Side-chain replacements in a nanobody against a Limosilactobacillus acetyltransferase

The surface covered by this nanobody ran from an exposed tryptophan and its neighbouring helix, across several strands, to a loop bearing a pair of tyrosines. It belongs to the target, ribosomal protein S18-alanine N-acetyltransferase from Limosilactobacillus. Every structure and outcome here came from computational prediction, and binding was never measured.

Target sequence: MPYVGTETMRFAPRTVLIGHSMIIIRQATAGLIPSMVAIEKAIYGFVPWDNNAFEVELRHKRRLYLVAQDKENGQVLGFAGLSINDYEADSHVTNIGVLPSFQRQGLGSKLFDILMMVSRKCGMKTMSLEVRRSNIEAQSLYERLGFMKTRLRRHYYVDNGEDAYEMSLVLRGEQENHDGRQINSGI

Starting nanobody: EVQLVESGGGLVQAGGFLRLSCELRGSTFDKAYMAWFRQAPGKEREFVAGMSTTAHYAEFVKGRFTISRDNAKSTVYLQMSSLKPEDTAIYFCARAESPLYPQRESFYDYWGRGTQVTVSS

Computed backbone of the complex, before any changes:
Amino acid sequence: MPYVGTETMRFAPRTVLIGHSMIIIRQATAGLIPSMVAIEKAIYGFVPWDNNAFEVELRHKRRLYLVAQDKENGQVLGFAGLSINDYEADSHVTNIGVLPSFQRQGLGSKLFDILMMVSRKCGMKTMSLEVRRSNIEAQSLYERLGFMKTRLRRHYYVDNGEDAYEMSLVLRGEQENHDGRQINSGI
Amino acid sequence: EVQLVESGGGLVQAGGFLRLSCELRGSTFDKAYMAWFRQAPGKEREFVAGMSTTAHYAEFVKGRFTISRDNAKSTVYLQMSSLKPEDTAIYFCARAESPLYPQRESFYDYWGRGTQVTVSS
């Protein structure tokens, strides 16, 4: 169970079947930062930050980063990050990425399901994220997951000045009977 | 106690220039990522510029604003030129250790109270 409070958040590893692959989802470690960066580069073609930023994220008590690895060969296939704001009772998806060669097999949706579970266990009332205005596919996915657009942030992305939609999901009880379905999440 | 103290705001005519300063007190400055955000009335706060050793700029200010720092004075500066009425806003200084996304406010752990910049036509 994720531990919320004054201590560093923790997540016990879980093994899941995605497509034909046995995938272990576990808390990211510093040794896996290069793999997380490589996924971002594969998705966007560039890396807007350095490895030090992820080290800061991994030390942060109110943030949780998960990696998804192929259990047989150890390849990192995806990762996701969550930031807990106890004051607003909101959890914010800082990042989510799935290796392009493994997209559309349900891993992104599984990572979201896990982030939602963690958020509920931490007592959060909402989950939030930002998405590029041009990324219609991700917007449609988030809307299907129950996110609603709440604000347009003009000139949000520093790389090209693109607008972002802020989106929010009201967290209710459990009862998420969603199996891992395909999703291209390219945040 | 950590404090960010902005100064240098004011009223200036379009085409003019201003230099904002922000001093960090009570925390380590040398490796910190220091940033400027702004908020116009009725609008969302937005990233303007930030730096540690390398600078990042919002697209709407490239070529007009320059961020710089003086580690000996624990101070970050924003040199603003070719000012336009749409640059009118409260400018906030912010500090982070190393933000994953510099434009995202949640990565910043300390904020100043802001300094008003007003650009008249």

Numbering is sequential along each chain rather than by an antibody scheme. Each variant was built on and compared with the incumbent, the best design up to that point. All replacements were in the binder.

1. Q103R, S106P and F107L, all in CDR3, were predicted to impair binding severely. Originally, binder Gln103 lay against target Tyr156 and Val158, Ser106 made a backbone hydrogen bond to target Arg63, and Phe107 rested on target Glu57, Arg63 and Thr94. The variant could not be docked reliably. Proline restricts the backbone and may have distorted the loop, but the replacements were not separated.

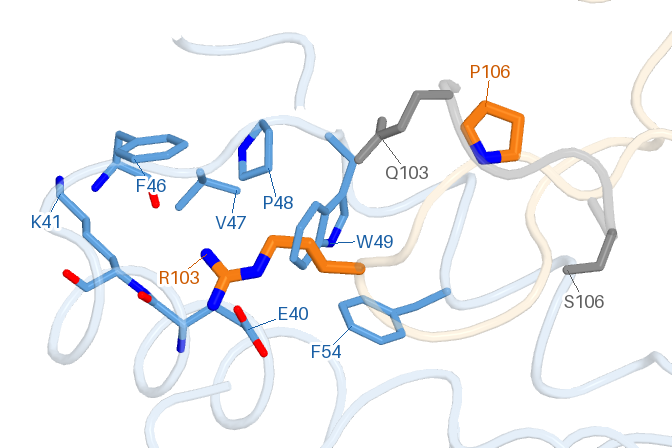
Q103R and S106P overlaid on the incumbent's pose near Glu40, Pro48 and Trp49, with old side chains gray, new ones orange and target residues blue. Throughout, dashed lines are the polar contacts of just the one model drawn; the description keeps to bonds found in a majority of the models.

2. With P99E in CDR3, predicted binding fell sharply. Binder Pro99 had only grazed target Ala53, yet the glutamate variant had no dependable pose. So little contact hardly explains the loss; the proline's rigid ring may have been holding the loop in shape.

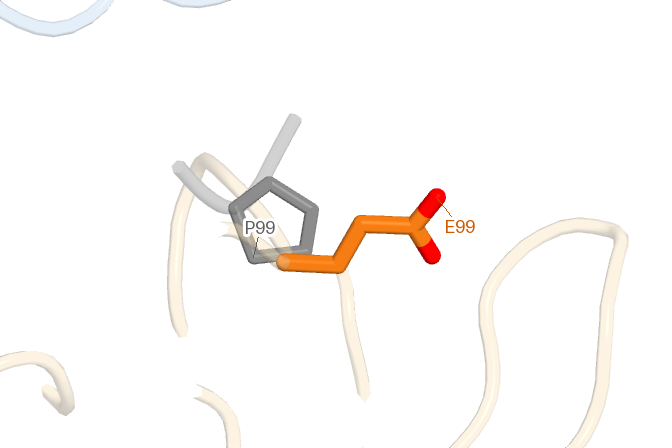
P99E, with no target residue close enough to be drawn.

3. Y57I in CDR2 was predicted to improve binding and became the incumbent. Binder Tyr57 had brushed target Val158, whereas the smaller isoleucine made no lasting contact. Nearby, binder Glu59 gained packing against target Gly161. The benefit was probably indirect, perhaps from letting this part of CDR2 settle closer to the target loop.

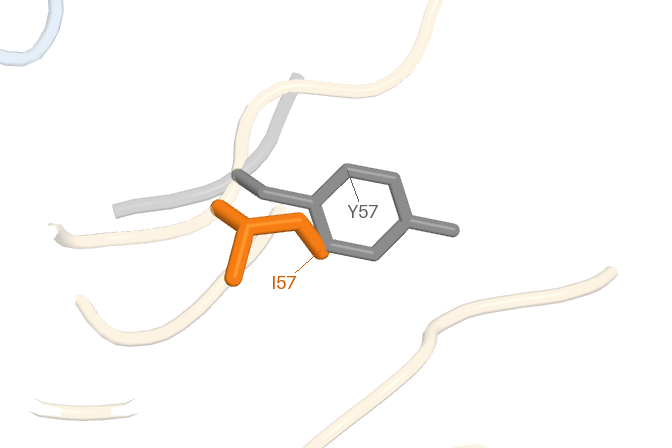
Y57I, with no target residue within drawing range.

4. For S98E in CDR3, the prediction was much weaker binding. Binder Ser98 had sat against target Asn52 and Ala53, and no trustworthy pose emerged with glutamate. A longer, negative side chain plausibly fitted poorly in a confined spot close to target Asp50.

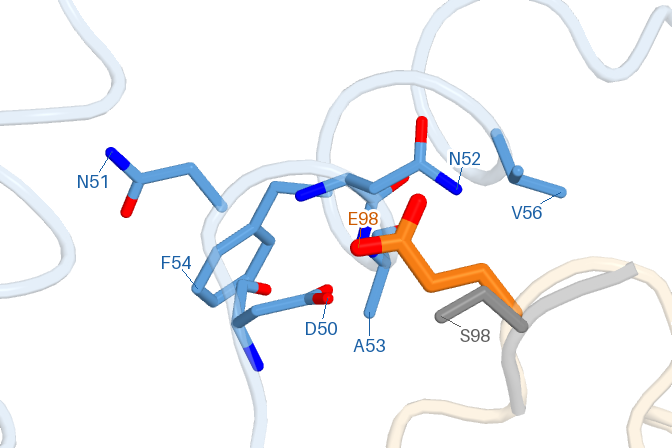
S98E overlaid on the incumbent's pose beside target Asp50, Asn52, Ala53 and Val56.

5. S98H, Q103E and S106Y together were predicted to impair binding greatly. Binder His98 kept the serine's contacts and reached target Val56, Glu103 added target Tyr157, and Tyr106 added target His92 while preserving the backbone bond to Arg63. Binder Arg104 traded packing on His92 for Tyr156. These mostly added contacts did not explain the decline.

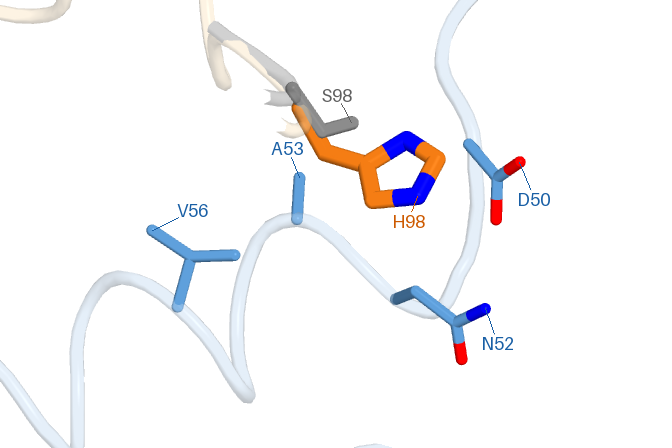
S98H among target Asp50, Asn52, Ala53 and Val56.

6. S98H alone also brought a large predicted loss of binding. Where binder Ser98 had nestled against target Asn52 and Ala53, the bulkier histidine left the placement of the nanobody uncertain. It could therefore have been enough to account for the previous result.

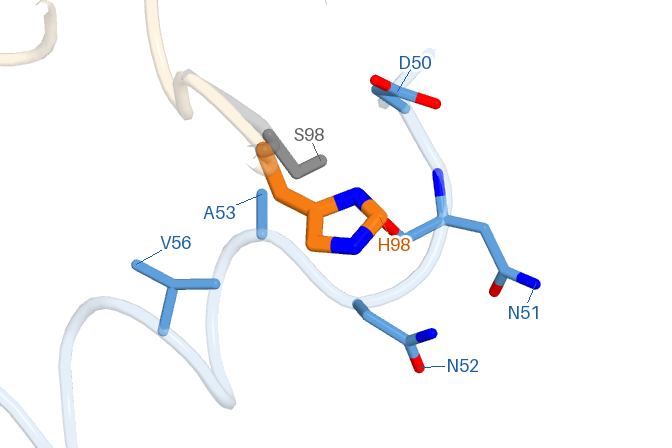
S98H near target Asp50, Asn51, Asn52 and Ala53.

7. Q103E alone was predicted to impair binding badly. Binder Gln103 had leaned on target Tyr156 and Val158, and the variant gave no reliable complex to inspect. Glutamate has nearly the same shape as glutamine, so its charge was the likelier difficulty in this background.

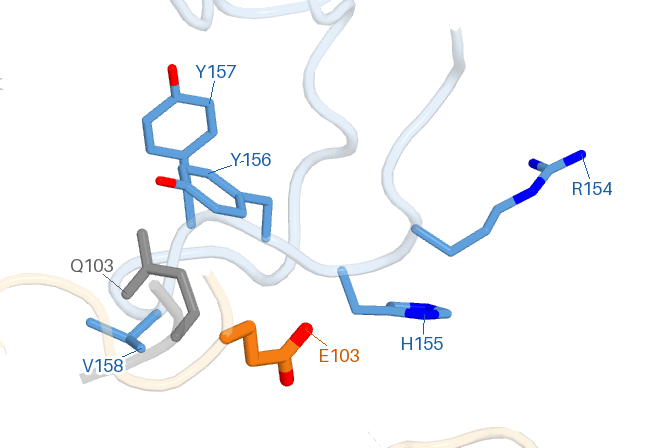
Q103E beside target His155, Tyr156, Tyr157 and Val158.

8. Combining E59Q in CDR2 with Q103E and F107L was predicted to improve binding, and all were carried forward. Binder Gln59 kept the packing on target Asn160 and Gly161 and added hydrogen bonds to the backbone of Val158 and Asp159. An amide can donate such bonds, which a charged glutamate cannot. Binder Glu103 extended its packing to target Tyr157, while Leu107 only skimmed target Glu57 and Arg63. Elsewhere, binder Thr54, Leu100 and Arg104 gained packing on target Trp49, Pro48 and Thr94 respectively, and Ser106 lost its bond to Arg63. Removing the charge at binder position 59 may have made one at 103 tolerable near target Asp159, but no single replacement could be credited.

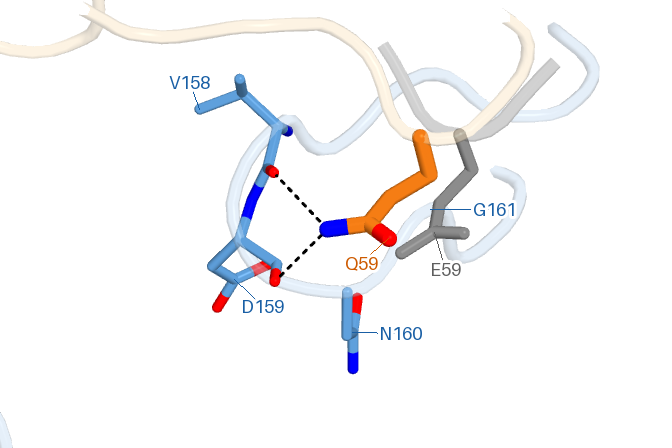
E59Q against target Val158, Asp159, Asn160 and Gly161.

9. Q59E, S98F and L100G caused a steep drop in predicted binding, and no credible pose remained. They removed the binder's Gln59 amide, the Ser98 hydroxyl that by now bonded to target Asp50, and the Leu100 side chain that lay against target Pro48, Ala53, Phe54 and Glu57. Any of these losses could have contributed.

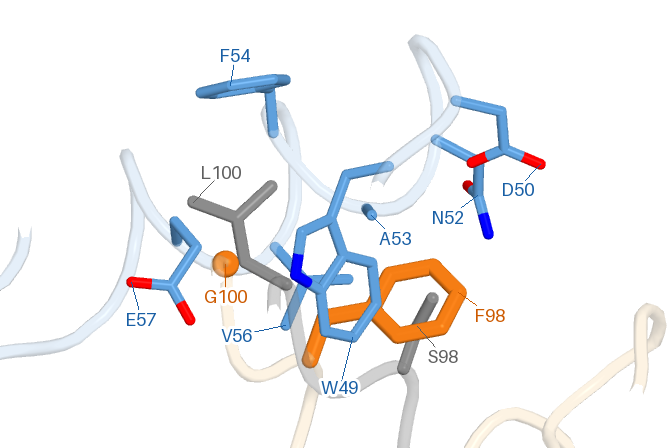
L100G and S98F near target Trp49, Asp50, Ala53 and Phe54.

10. By itself, L100G in CDR3 was predicted to impair binding heavily. Glycine made only glancing contact with target Pro48, Trp49 and Ala53. Binder Tyr33, Thr54 and His56 all came away from Trp49, although Tyr101 moved onto it and His56 met target Val158. The leucine apparently filled a largely nonpolar patch and helped seat its neighbours around the tryptophan.

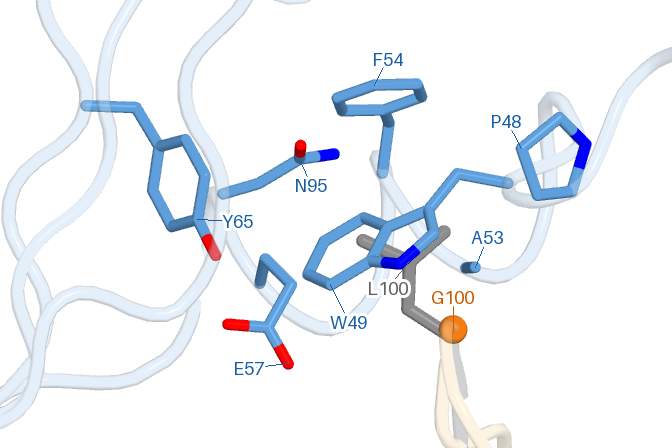
L100G facing target Pro48, Trp49, Ala53, Phe54 and Glu57.

11. T54G in CDR2, with R104K and S106Y in CDR3, was predicted to improve binding, giving a new incumbent. Binder Gly54 gave up the threonine's contact with target Trp49. Lys104 preserved the salt bridge to target Glu130 and lay against Tyr156, but lost the arginine's packing on His92 and Thr94 and its bond to the Thr94 backbone. Binder Tyr106, replacing a serine that hardly reached target Arg63, covered Ser83, His92 and Thr94. The slimmer lysine may have made room for the ring on these strands, though neither replacement was tested alone.

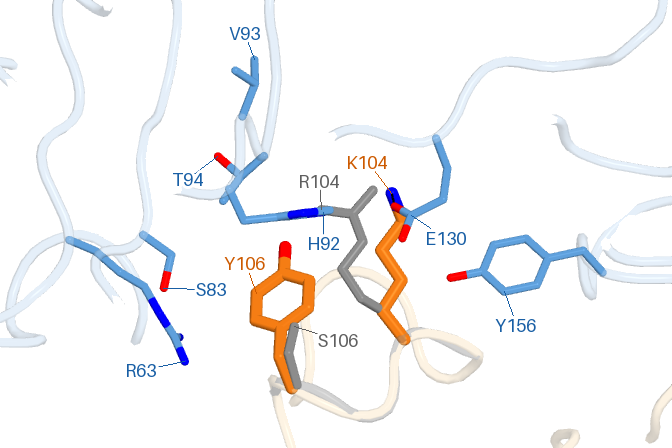
R104K and S106Y with target Ser83, His92, Thr94, Glu130 and Tyr156.

12. S98H, on this incumbent, was predicted to impair binding substantially. Histidine kept the serine's hydrogen bond to target Asp50 and added packing on Asn52, Ala53 and Val56. However, binder Pro99 lost its backbone bond and packing with target Trp49, and Leu100 left target Pro48. The larger side chain seemed to gain its contacts by displacing the rest of the loop.

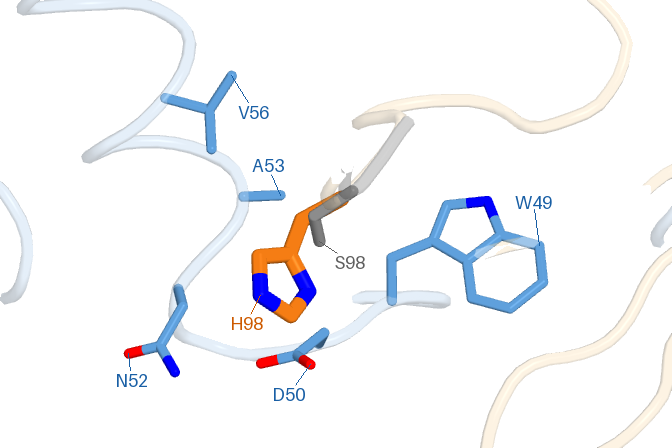
S98H with target Trp49, Asp50, Asn52, Ala53 and Val56.

13. L100G, in the same background, left predicted binding far weaker. The leucine's packing on target Pro48, Ala53, Phe54 and Glu57 gave way to faint contact around Trp49. Binder Tyr33 and His56 lost that tryptophan, and Ser98 lost its bond to target Asp50. Binder Tyr101 again shifted onto Trp49, evidently without compensating.

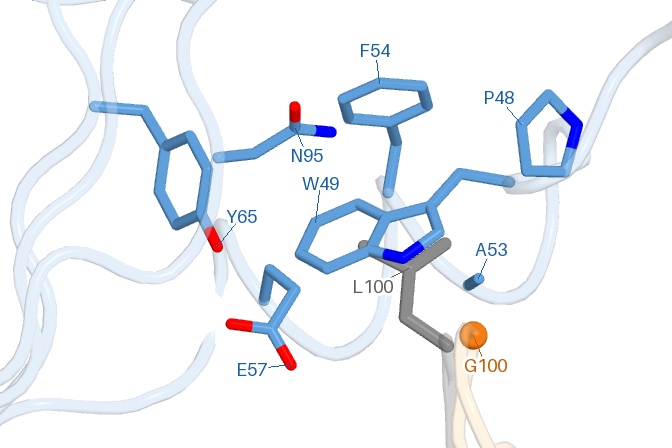
L100G near target Pro48, Trp49, Phe54 and Tyr65.

14. M34I in CDR1, together with S98H and L100G, was predicted to impair binding by a wide margin. Neither methionine nor isoleucine at binder position 34 steadily touched the target. Binder His98 met target Asn52 and Val56 without bonding to Asp50, and Gly100 scarcely reached the leucine's patch. Target Trp49 lost binder Tyr33, His56 and the Pro99 backbone bond, while gaining Tyr101. Both CDR3 replacements had been harmful alone, so the effect of M34I remained unknown.

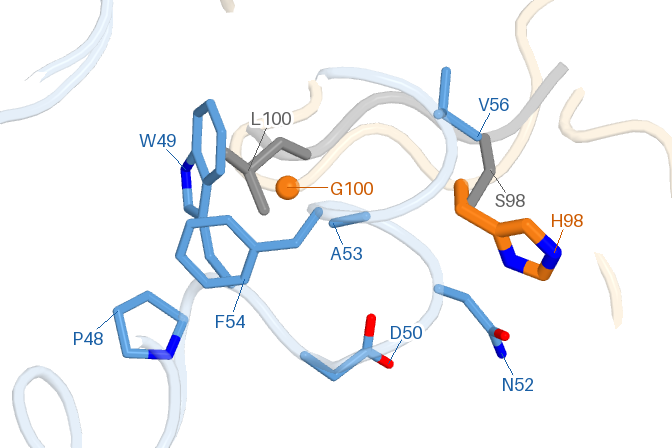
L100G and S98H beside target Pro48, Trp49, Asp50 and Asn52.

15. Q59E, L100G and Y106S produced a major decline in predicted binding. The pose shifted, and binder Glu59 made no stable contact where glutamine had bonded to the target backbone. Gly100 again left the nonpolar patch mostly bare, and binder Tyr33 and His56 lost target Trp49. Binder Ser106 hydrogen-bonded to target His92 but lacked the tyrosine's reach to Ser83 and Thr94. L100G could have caused the decline unaided, so the cost of the reversions was unclear.

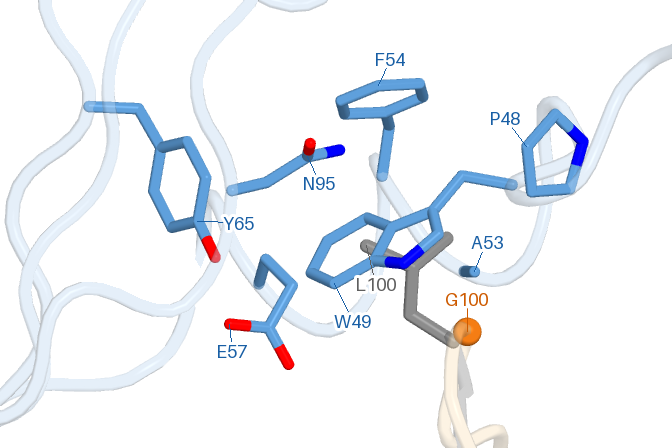
L100G opposite target Pro48, Trp49, Ala53 and Glu57.

The best design was variant 11, carrying T54G, Y57I, E59Q, Q103E, R104K, S106Y and F107L. It was predicted to bind far better than the starting nanobody, with a confidently modelled interface.

Final nanobody: EVQLVESGGGLVQAGGFLRLSCELRGSTFDKAYMAWFRQAPGKEREFVAGMSTGAHIAQFVKGRFTISRDNAKSTVYLQMSSLKPEDTAIYFCARAESPLYPEKEYLYDYWGRGTQVTVSS

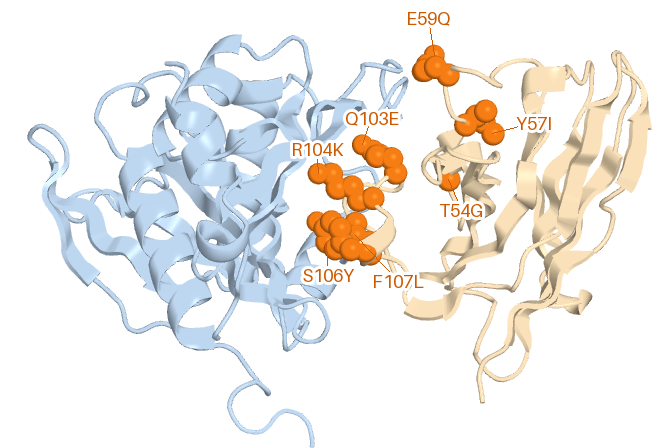
The final complex, with the target pale blue, the binder pale orange and side chains differing from the start as orange spheres.

Against this target, the predictions favored a CDR3 fitted closely around the tryptophan and helix: a small serine at binder position 98 bonding to target Asp50, proline at 99 against Trp49, and a hydrophobic leucine at 100 covering Pro48, Ala53 and Phe54. Binder Tyr33 and His56 also lay against Trp49. Bulky or acidic side chains at 98, glutamate at 99 and glycine at 100 were the choices to avoid.

Across the strands and the tyrosine loop, the favored combination had a positive side chain at binder position 104 for target Glu130, an aromatic ring at 106 over His92 and Thr94, and a neutral amide at 59 for the backbone of Val158 and Asp159. Isoleucine was preferred to tyrosine at 57, and glutamate at 103 was favored only alongside E59Q and F107L. Binder Glu44 and Glu97 formed salt bridges with target Arg151 and Arg59, and binder Tyr101 hydrogen-bonded to target Glu40 and Asn95, although these positions were never varied.